Student: A lone tryptophan marks the binding site on the flagellar protein FliT from Pseudomonadaceae, and I want to understand what a 72-residue minibinder should offer it and the helices around it.

The target sequence is: MTLAVERIEQTRAALGTALADQDWEAVARLDLECRQHVDAAMLEPMDDDSDLKRSLEGLLMLYRQLVQEVTRQRENVAEEIIRVNRSHKGAKVYQLFG

The starting binder is: PNETPEERGRREAYKGLFKLFTAGLGEEAREFPTSYDDMSLEEWLELLRRFLEFLQRWIAQLRRFAGADPDQ

Co-folded model of the target and the binder:
Amino acid sequence: MTLAVERIEQTRAALGTALADQDWEAVARLDLECRQHVDAAMLEPMDDDSDLKRSLEGLLMLYRQLVQEVTRQRENVAEEIIRVNRSHKGAKVYQLFG
Amino acid sequence: PNETPEERGRREAYKGLFKLFTAGLGEEAREFPTSYDDMSLEEWLELLRRFLEFLQRWIAQLRRFAGADPDQ
Repeated sequence: MTLAVERIEQTRAALGTALADQDWEAVARLDLECRQHVDAAMLEPMDDDSDLKRSLEGLLMLYRQLVQEVTRQRENVAEEIIRVNRSHKGAKVYQLFG
Repeated sequence: PNETPEERGRREAYKGLFKLFTAGLGEEAREFPTSYDDMSLEEWLELLRRFLEFLQRWIAQLRRFAGADPDQ
């Protein structure tokens, strides 16, 4: 197992935990780190890439979960726009706080 | 003093999501206000839409790197 794959796996584990905890600031930091580690791994030749591919499959599952979460947030915002338009116009994001 | 723990949790979640979305978009984030306090709901919806497009592109790239396997 290469150092590049090891870094991806460590970041994947941390990203999974942050996503499960809905720690979005951690998700933001780890997403950036994860993309950097994947890019670095793609630039290095490997004799055996089976561990890399397995790690990438794990990442794929996490990013699909992230898509589901963002989609749900988009649906929530769309519903709020409809609700606010029945009351008044020009609502701001801070209005979602209460 | 009027904010409940649940309301504080939602506010902190939106702050974190704003950071995630703007970090993921890079320079495209400059098309949006620098503070979530200044964002309209419509601008927030557009930011989410663009972030979803970014995620889909990243997912497609990961699938190519992993050998384009649609199923396990």

Tutor: Every structure and binding effect here is predicted by computation, not measured in a laboratory. The binder meets FliT with two helices. Each trial makes a change to the incumbent, the best design so far, and is judged against it.

Student: Gly16, in the binder's first helix, only grazes target Trp24 and Glu25. What happens to affinity when G16H is introduced?

Tutor: Predicted affinity falls sharply, and the starting design remains the incumbent. No reliable bound arrangement emerges, so there are no new contacts to inspect. A histidine ring may be too bulky this close to the target.

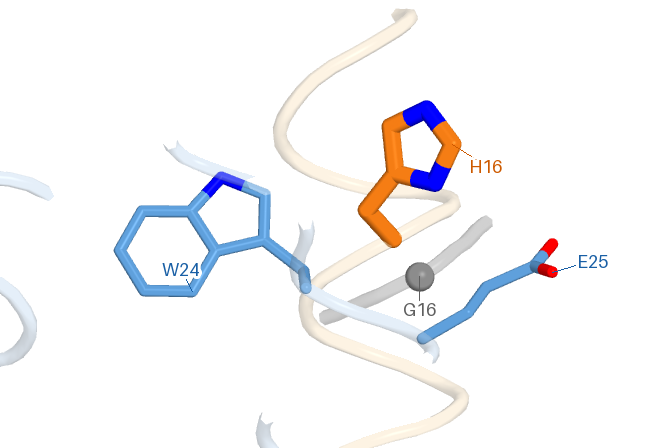
G16H beside target Trp24 and Glu25, with the old side chain in gray, the new one in orange and target residues in blue. The close-ups each come from a single predicted structure, whose polar contacts are dashed; the discussion ignores those that don't recur across predictions.

Student: Binder Ala13, in the same helix, lightly touches target Trp24. Is A13N worth pursuing?

Tutor: Yes, it is predicted to bind better, and it becomes the incumbent. Asn13 hydrogen-bonds to target Trp24 and Gln73, although binder Leu45 loses contact with target Arg74. The amide probably helps by reaching polar partners that a methyl group cannot satisfy.

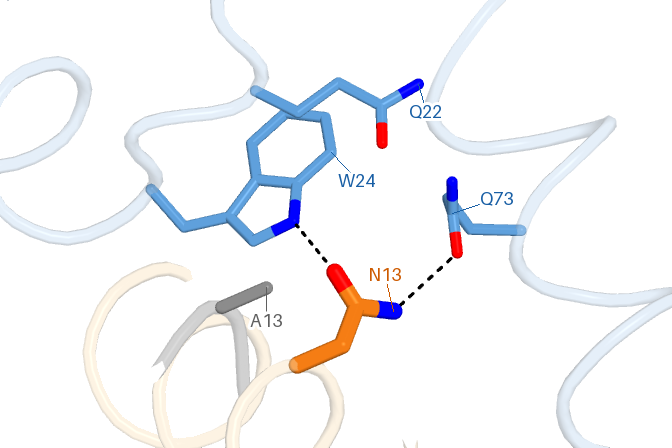
A13N with target Gln22, Trp24 and Gln73.

Student: Next door, binder Tyr14 rests against target Val77. What verdict would you give Y14N?

Tutor: Favourable; modelled binding goes up, and the change is carried forward. Asn14 still meets Val77, while the binder shifts, bringing its Leu41 against target Ala78 and its Leu45 back against target Arg74. The smaller side chain may let the second helix settle better.

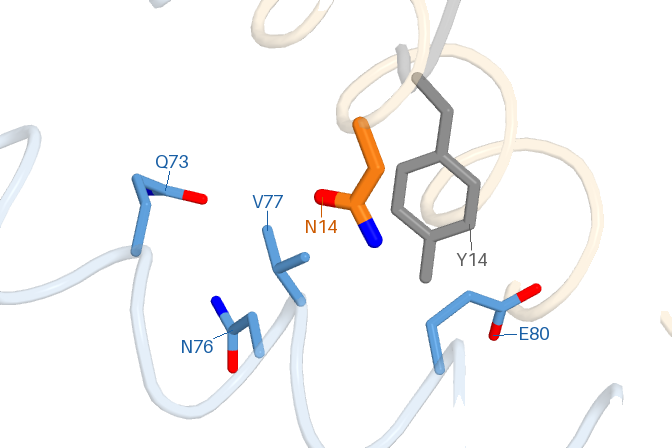
Y14N with target Gln73, Asn76, Val77 and Glu80.

Student: Ala68, at the end of the binder's second helix, has no lasting contact with FliT. Is binding gained or reduced with A68L?

Tutor: Neither; it is predicted to be about the same, so the incumbent stays. Leu68 only brushes target Glu57 and Leu60, probably burying too little surface to matter.

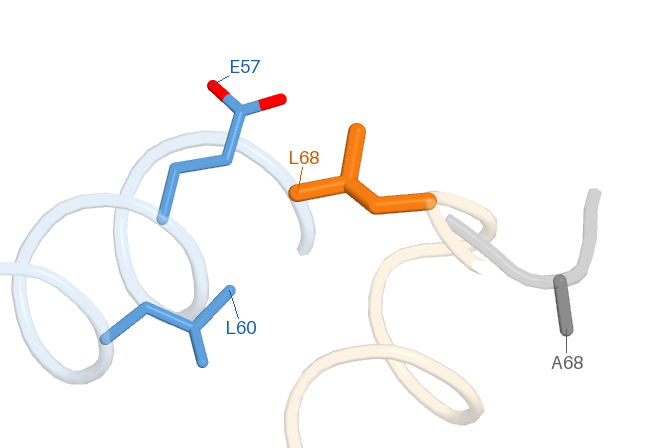
A68L near target Glu57 and Leu60, with the old binder overlaid on the new pose.

Student: Back at binder Gly16, which just grazes target Trp24, what happens to affinity with G16A?

Tutor: Computed affinity holds steady, and glycine stays. Ala16 sits against Trp24 without a clear benefit. Taken with the histidine result, this suggests room for a methyl group but not for a large ring.

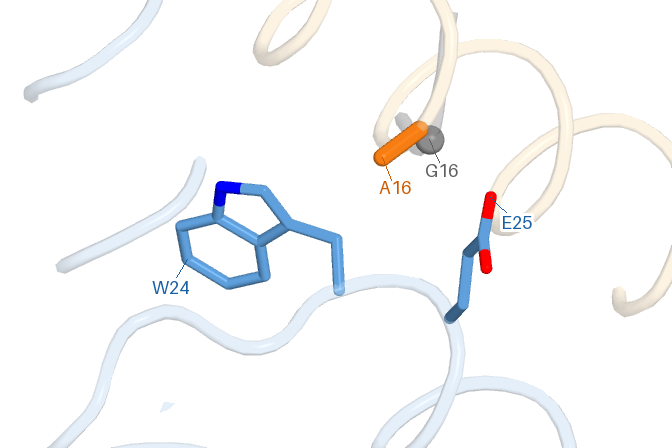
G16A beside target Trp24 and Glu25.

Student: Leu52, midway along the binder's second helix, lies against target Val67 and Val70. Is L52P worth pursuing?

Tutor: No, it is predicted to bind far worse and is set aside. Pro52 keeps Val70 but loses Val67. Binder Leu48 picks up target Val77, while binder Asn14, Leu41 and Leu45 lose target Val77, Ala78 and Arg74, respectively. Proline lacks the backbone hydrogen that a helix needs for its internal bonds, so it probably distorts the helix as well as shrinking the hydrophobic contact.

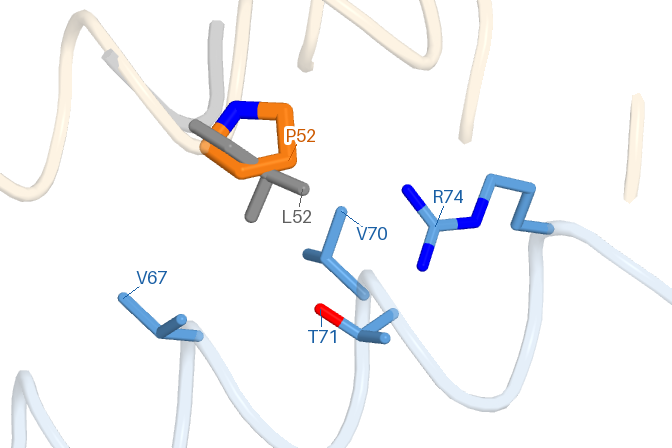
L52P with target Val67, Val70, Thr71 and Arg74.

Student: A turn earlier, binder Leu48 touches target Val70 and Arg74. What is your verdict on L48V?

Tutor: Neutral; predicted binding is flat, and the incumbent keeps leucine. Val48 holds Arg74 but no longer reaches Val70, and binder Tyr36 comes against target Val77. A shorter hydrophobic side chain seems tolerable, perhaps because other packing compensates.

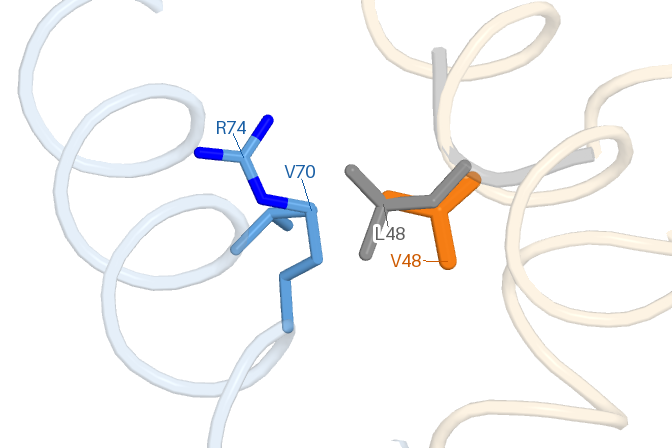
L48V with target Val70 and Arg74.

Student: Asp69, in the binder's tail, has no steady partner on the target. Is binding gained or reduced with D69W?

Tutor: Neither, by prediction, so the change is not kept. Trp69 lies against the target's Met42 and Leu52, and binder Ala66 gains a backbone hydrogen bond to target Lys53. These added contacts do not explain the flat result.

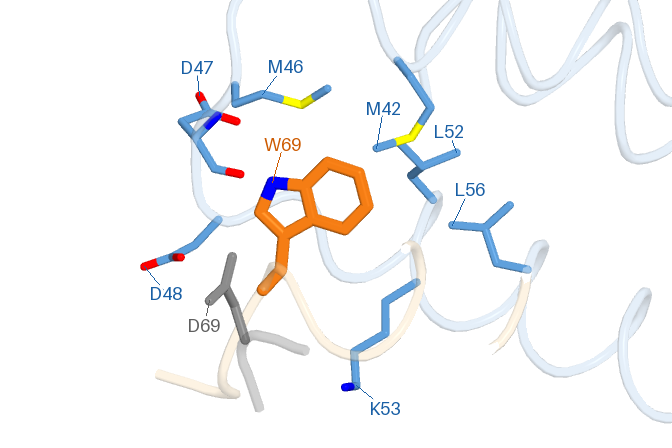
D69W with target Met42, Met46, Asp47, Asp48, Leu52, Lys53 and Leu56.

Student: Trp44, early in the binder's second helix, leans on target Val77 and Ile81. What happens to affinity with W44F?

Tutor: Predicted affinity rises, making this the new incumbent. Phe44 keeps only Val77, but binder Leu45 now reaches target Val77 and Ile81, and binder Leu41 meets target Glu80. Binder Asn14 loses target Val77, and Leu41 loses target Ala78. The smaller ring plausibly lets the neighbouring leucines fit more closely against the target helix.

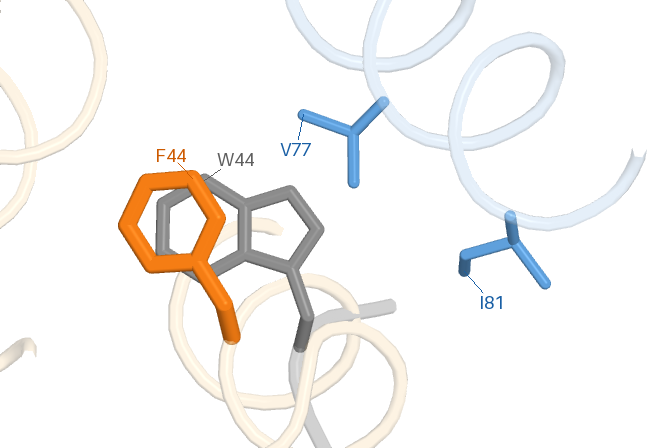
W44F with target Val77 and Ile81.

Student: Binder Ala66, late in that second helix, skims target Lys53, Leu56 and Glu57. Is A66W worth pursuing?

Tutor: Not for binding; the prediction is essentially unchanged, and alanine stays. Trp66 presses against those same residues and hydrogen-bonds to the backbone of Lys53, while binder Leu45 loses target Ile81. A gain at one end of the helix may be offset at the other.

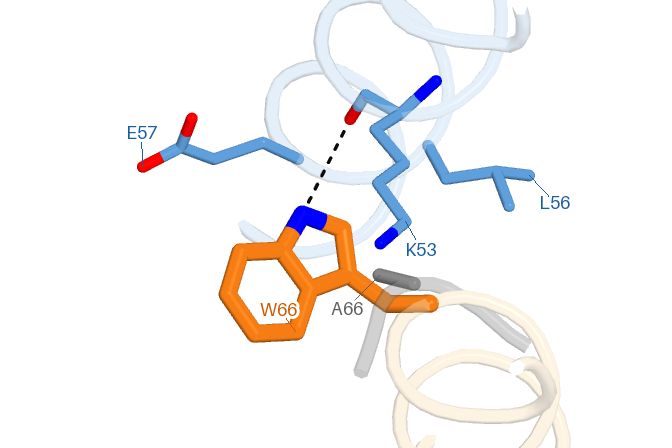
A66W with target Lys53, Leu56 and Glu57.

Student: Pro70, in the binder's tail, makes no consistent contact with FliT. What verdict does P70D get?

Tutor: Neutral; computed binding is flat, and the incumbent stands. Asp70 finds no stable partner either, so this position probably lies too far from the interface to count.

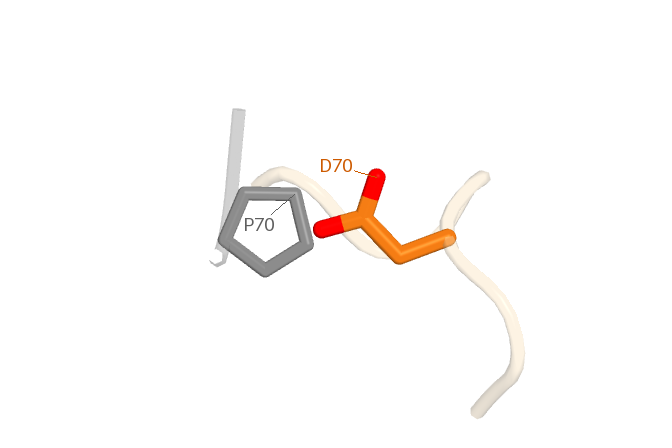
P70D with the old binder overlaid on the new pose and no target residue near enough to draw.

Student: Arg63, in the binder's second helix, rests on target Leu60, close to the like charge of target Arg64. Is binding gained or reduced with R63H?

Tutor: Neither; expected binding is about the same, and arginine stays. His63 keeps Leu60 and hydrogen-bonds to Arg64, while binder Ala66 settles against target Leu56. The original repulsion may cost little.

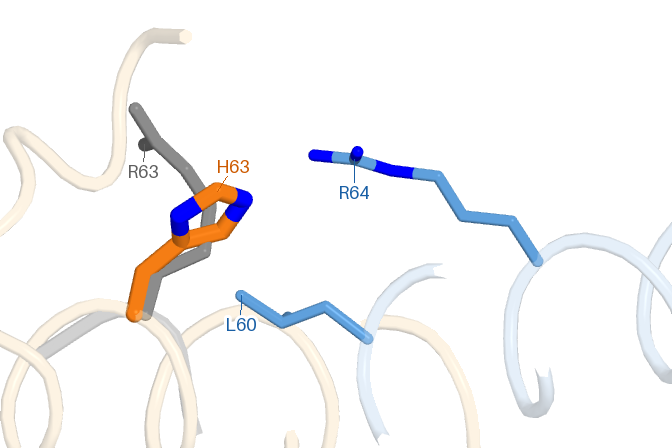
R63H with target Leu60 and Arg64.

Student: R63E reverses the charge of that same binder arginine, beside target Leu60 and Arg64. What happens to affinity?

Tutor: It holds steady in the prediction, leaving the incumbent in place. Glu63 keeps Leu60 and forms a salt bridge with Arg64, while binder Leu62 loses target Leu59. Arginine, histidine and glutamate all fare alike, perhaps because water screens charges here and each can lie against Leu60.

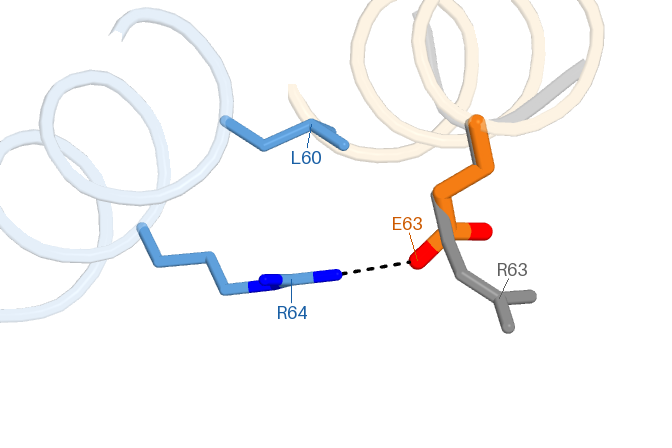
R63E with target Leu60 and Arg64.

Student: Leu17, in the binder's first helix, nestles against target Trp24 and Gln73. Is L17F worth pursuing?

Tutor: No, modelled binding is far worse, so leucine stays. Phe17 keeps those partners and adds target Val70 and Val77. Binder Ala23 gains target Ala28, but binder Phe21 loses Val70, and binder Tyr36 takes over from Leu41 on target Glu80 and Ile81. The larger ring seems to make its contacts at the expense of packing that already fits.

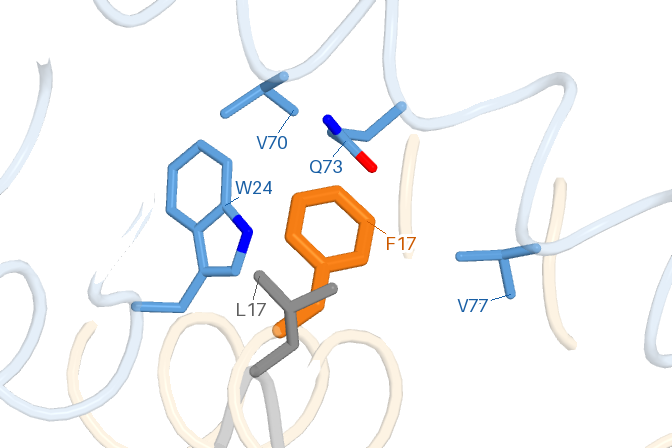
L17F with target Trp24, Val70, Gln73 and Val77.

Student: Returning to binder Leu48, against target Val70 and Arg74, what verdict would you give L48D?

Tutor: Unfavourable; predicted binding goes down steeply, and the change is dropped. Asp48 forms a salt bridge with Arg74 but loses Val70. Binder Leu45 loses target Arg74 and Val77, and binder Leu41 loses target Glu80, though binder Asn14 and Tyr36 gain contacts along that helix. Since valine is tolerated, the likely problem is a charge in a hydrophobic patch, where shedding water costs more than the salt bridge repays.

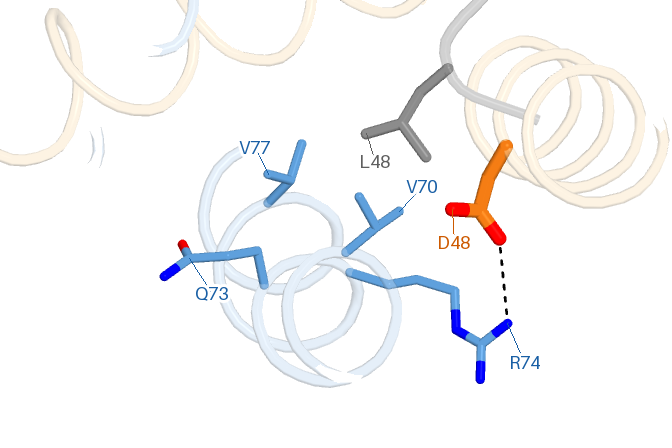
L48D with target Val70, Gln73, Arg74 and Val77.

Student: Gly24, in the binder's first helix, makes a backbone hydrogen bond to target Arg35. Is binding gained or reduced with G24A?

Tutor: Neither; it is computed to be about the same, and glycine stays. Ala24 only brushes target Asp31 and Arg35, without the hydrogen bond, and binder Leu20 loses target Trp24. Those interactions appear dispensable in this setting.

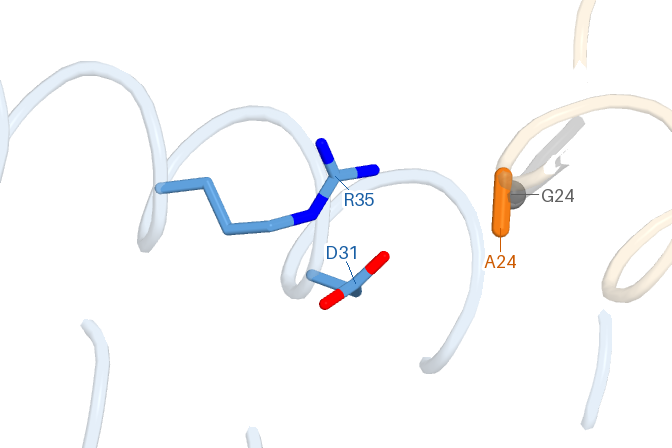
G24A with target Asp31 and Arg35.

Student: Which design comes out best overall?

Tutor: The one carrying A13N+Y14N+W44F, which is predicted to bind far better than the start and has a confidently modelled interface.

Its sequence is: PNETPEERGRRENNKGLFKLFTAGLGEEAREFPTSYDDMSLEEFLELLRRFLEFLQRWIAQLRRFAGADPDQ

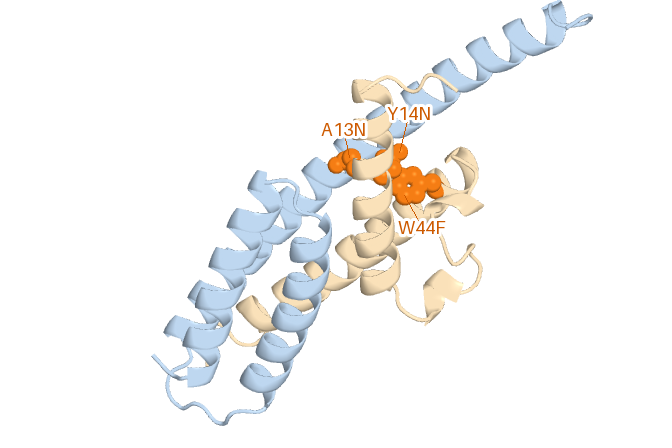
The whole final complex, with the target pale blue, the binder pale orange and the side chains of A13N+Y14N+W44F as orange spheres.

Student: So what does this target want from a binder?

Tutor: The predictions favour a long hydrophobic face on an unbroken second helix. Binder Leu41, Phe44 and Leu45 cover the region of target Val77 and Ile81, with phenylalanine preferred to tryptophan at position 44. Binder Leu48, Phe51 and Leu52 gather around target Val70. Binder Leu55, Trp58, Ile59 and Leu62 surround target Tyr63, and binder Phe65 meets target Val38 and Met42, though no trial probes those positions.

On the first helix, they favour modest size and well-placed polar groups. Binder Leu17 and Leu20 lie against target Trp24, and binder Lys19 pairs with target Glu25. Binder Asn13 hydrogen-bonds to target Trp24 and Gln73, and in the final model binder Asn14 does the same with target Glu80.

In the binder, they argue against histidine in the tight space at 16, phenylalanine at 17, a negative charge at 48 and proline at 52. Charge pairing at 63 and bigger side chains at 66, 68 or 69 bring no clear predicted gain. What they favour is a snug hydrophobic fit along the second helix, with hydrogen bonds and no crowding beside the target's tryptophan.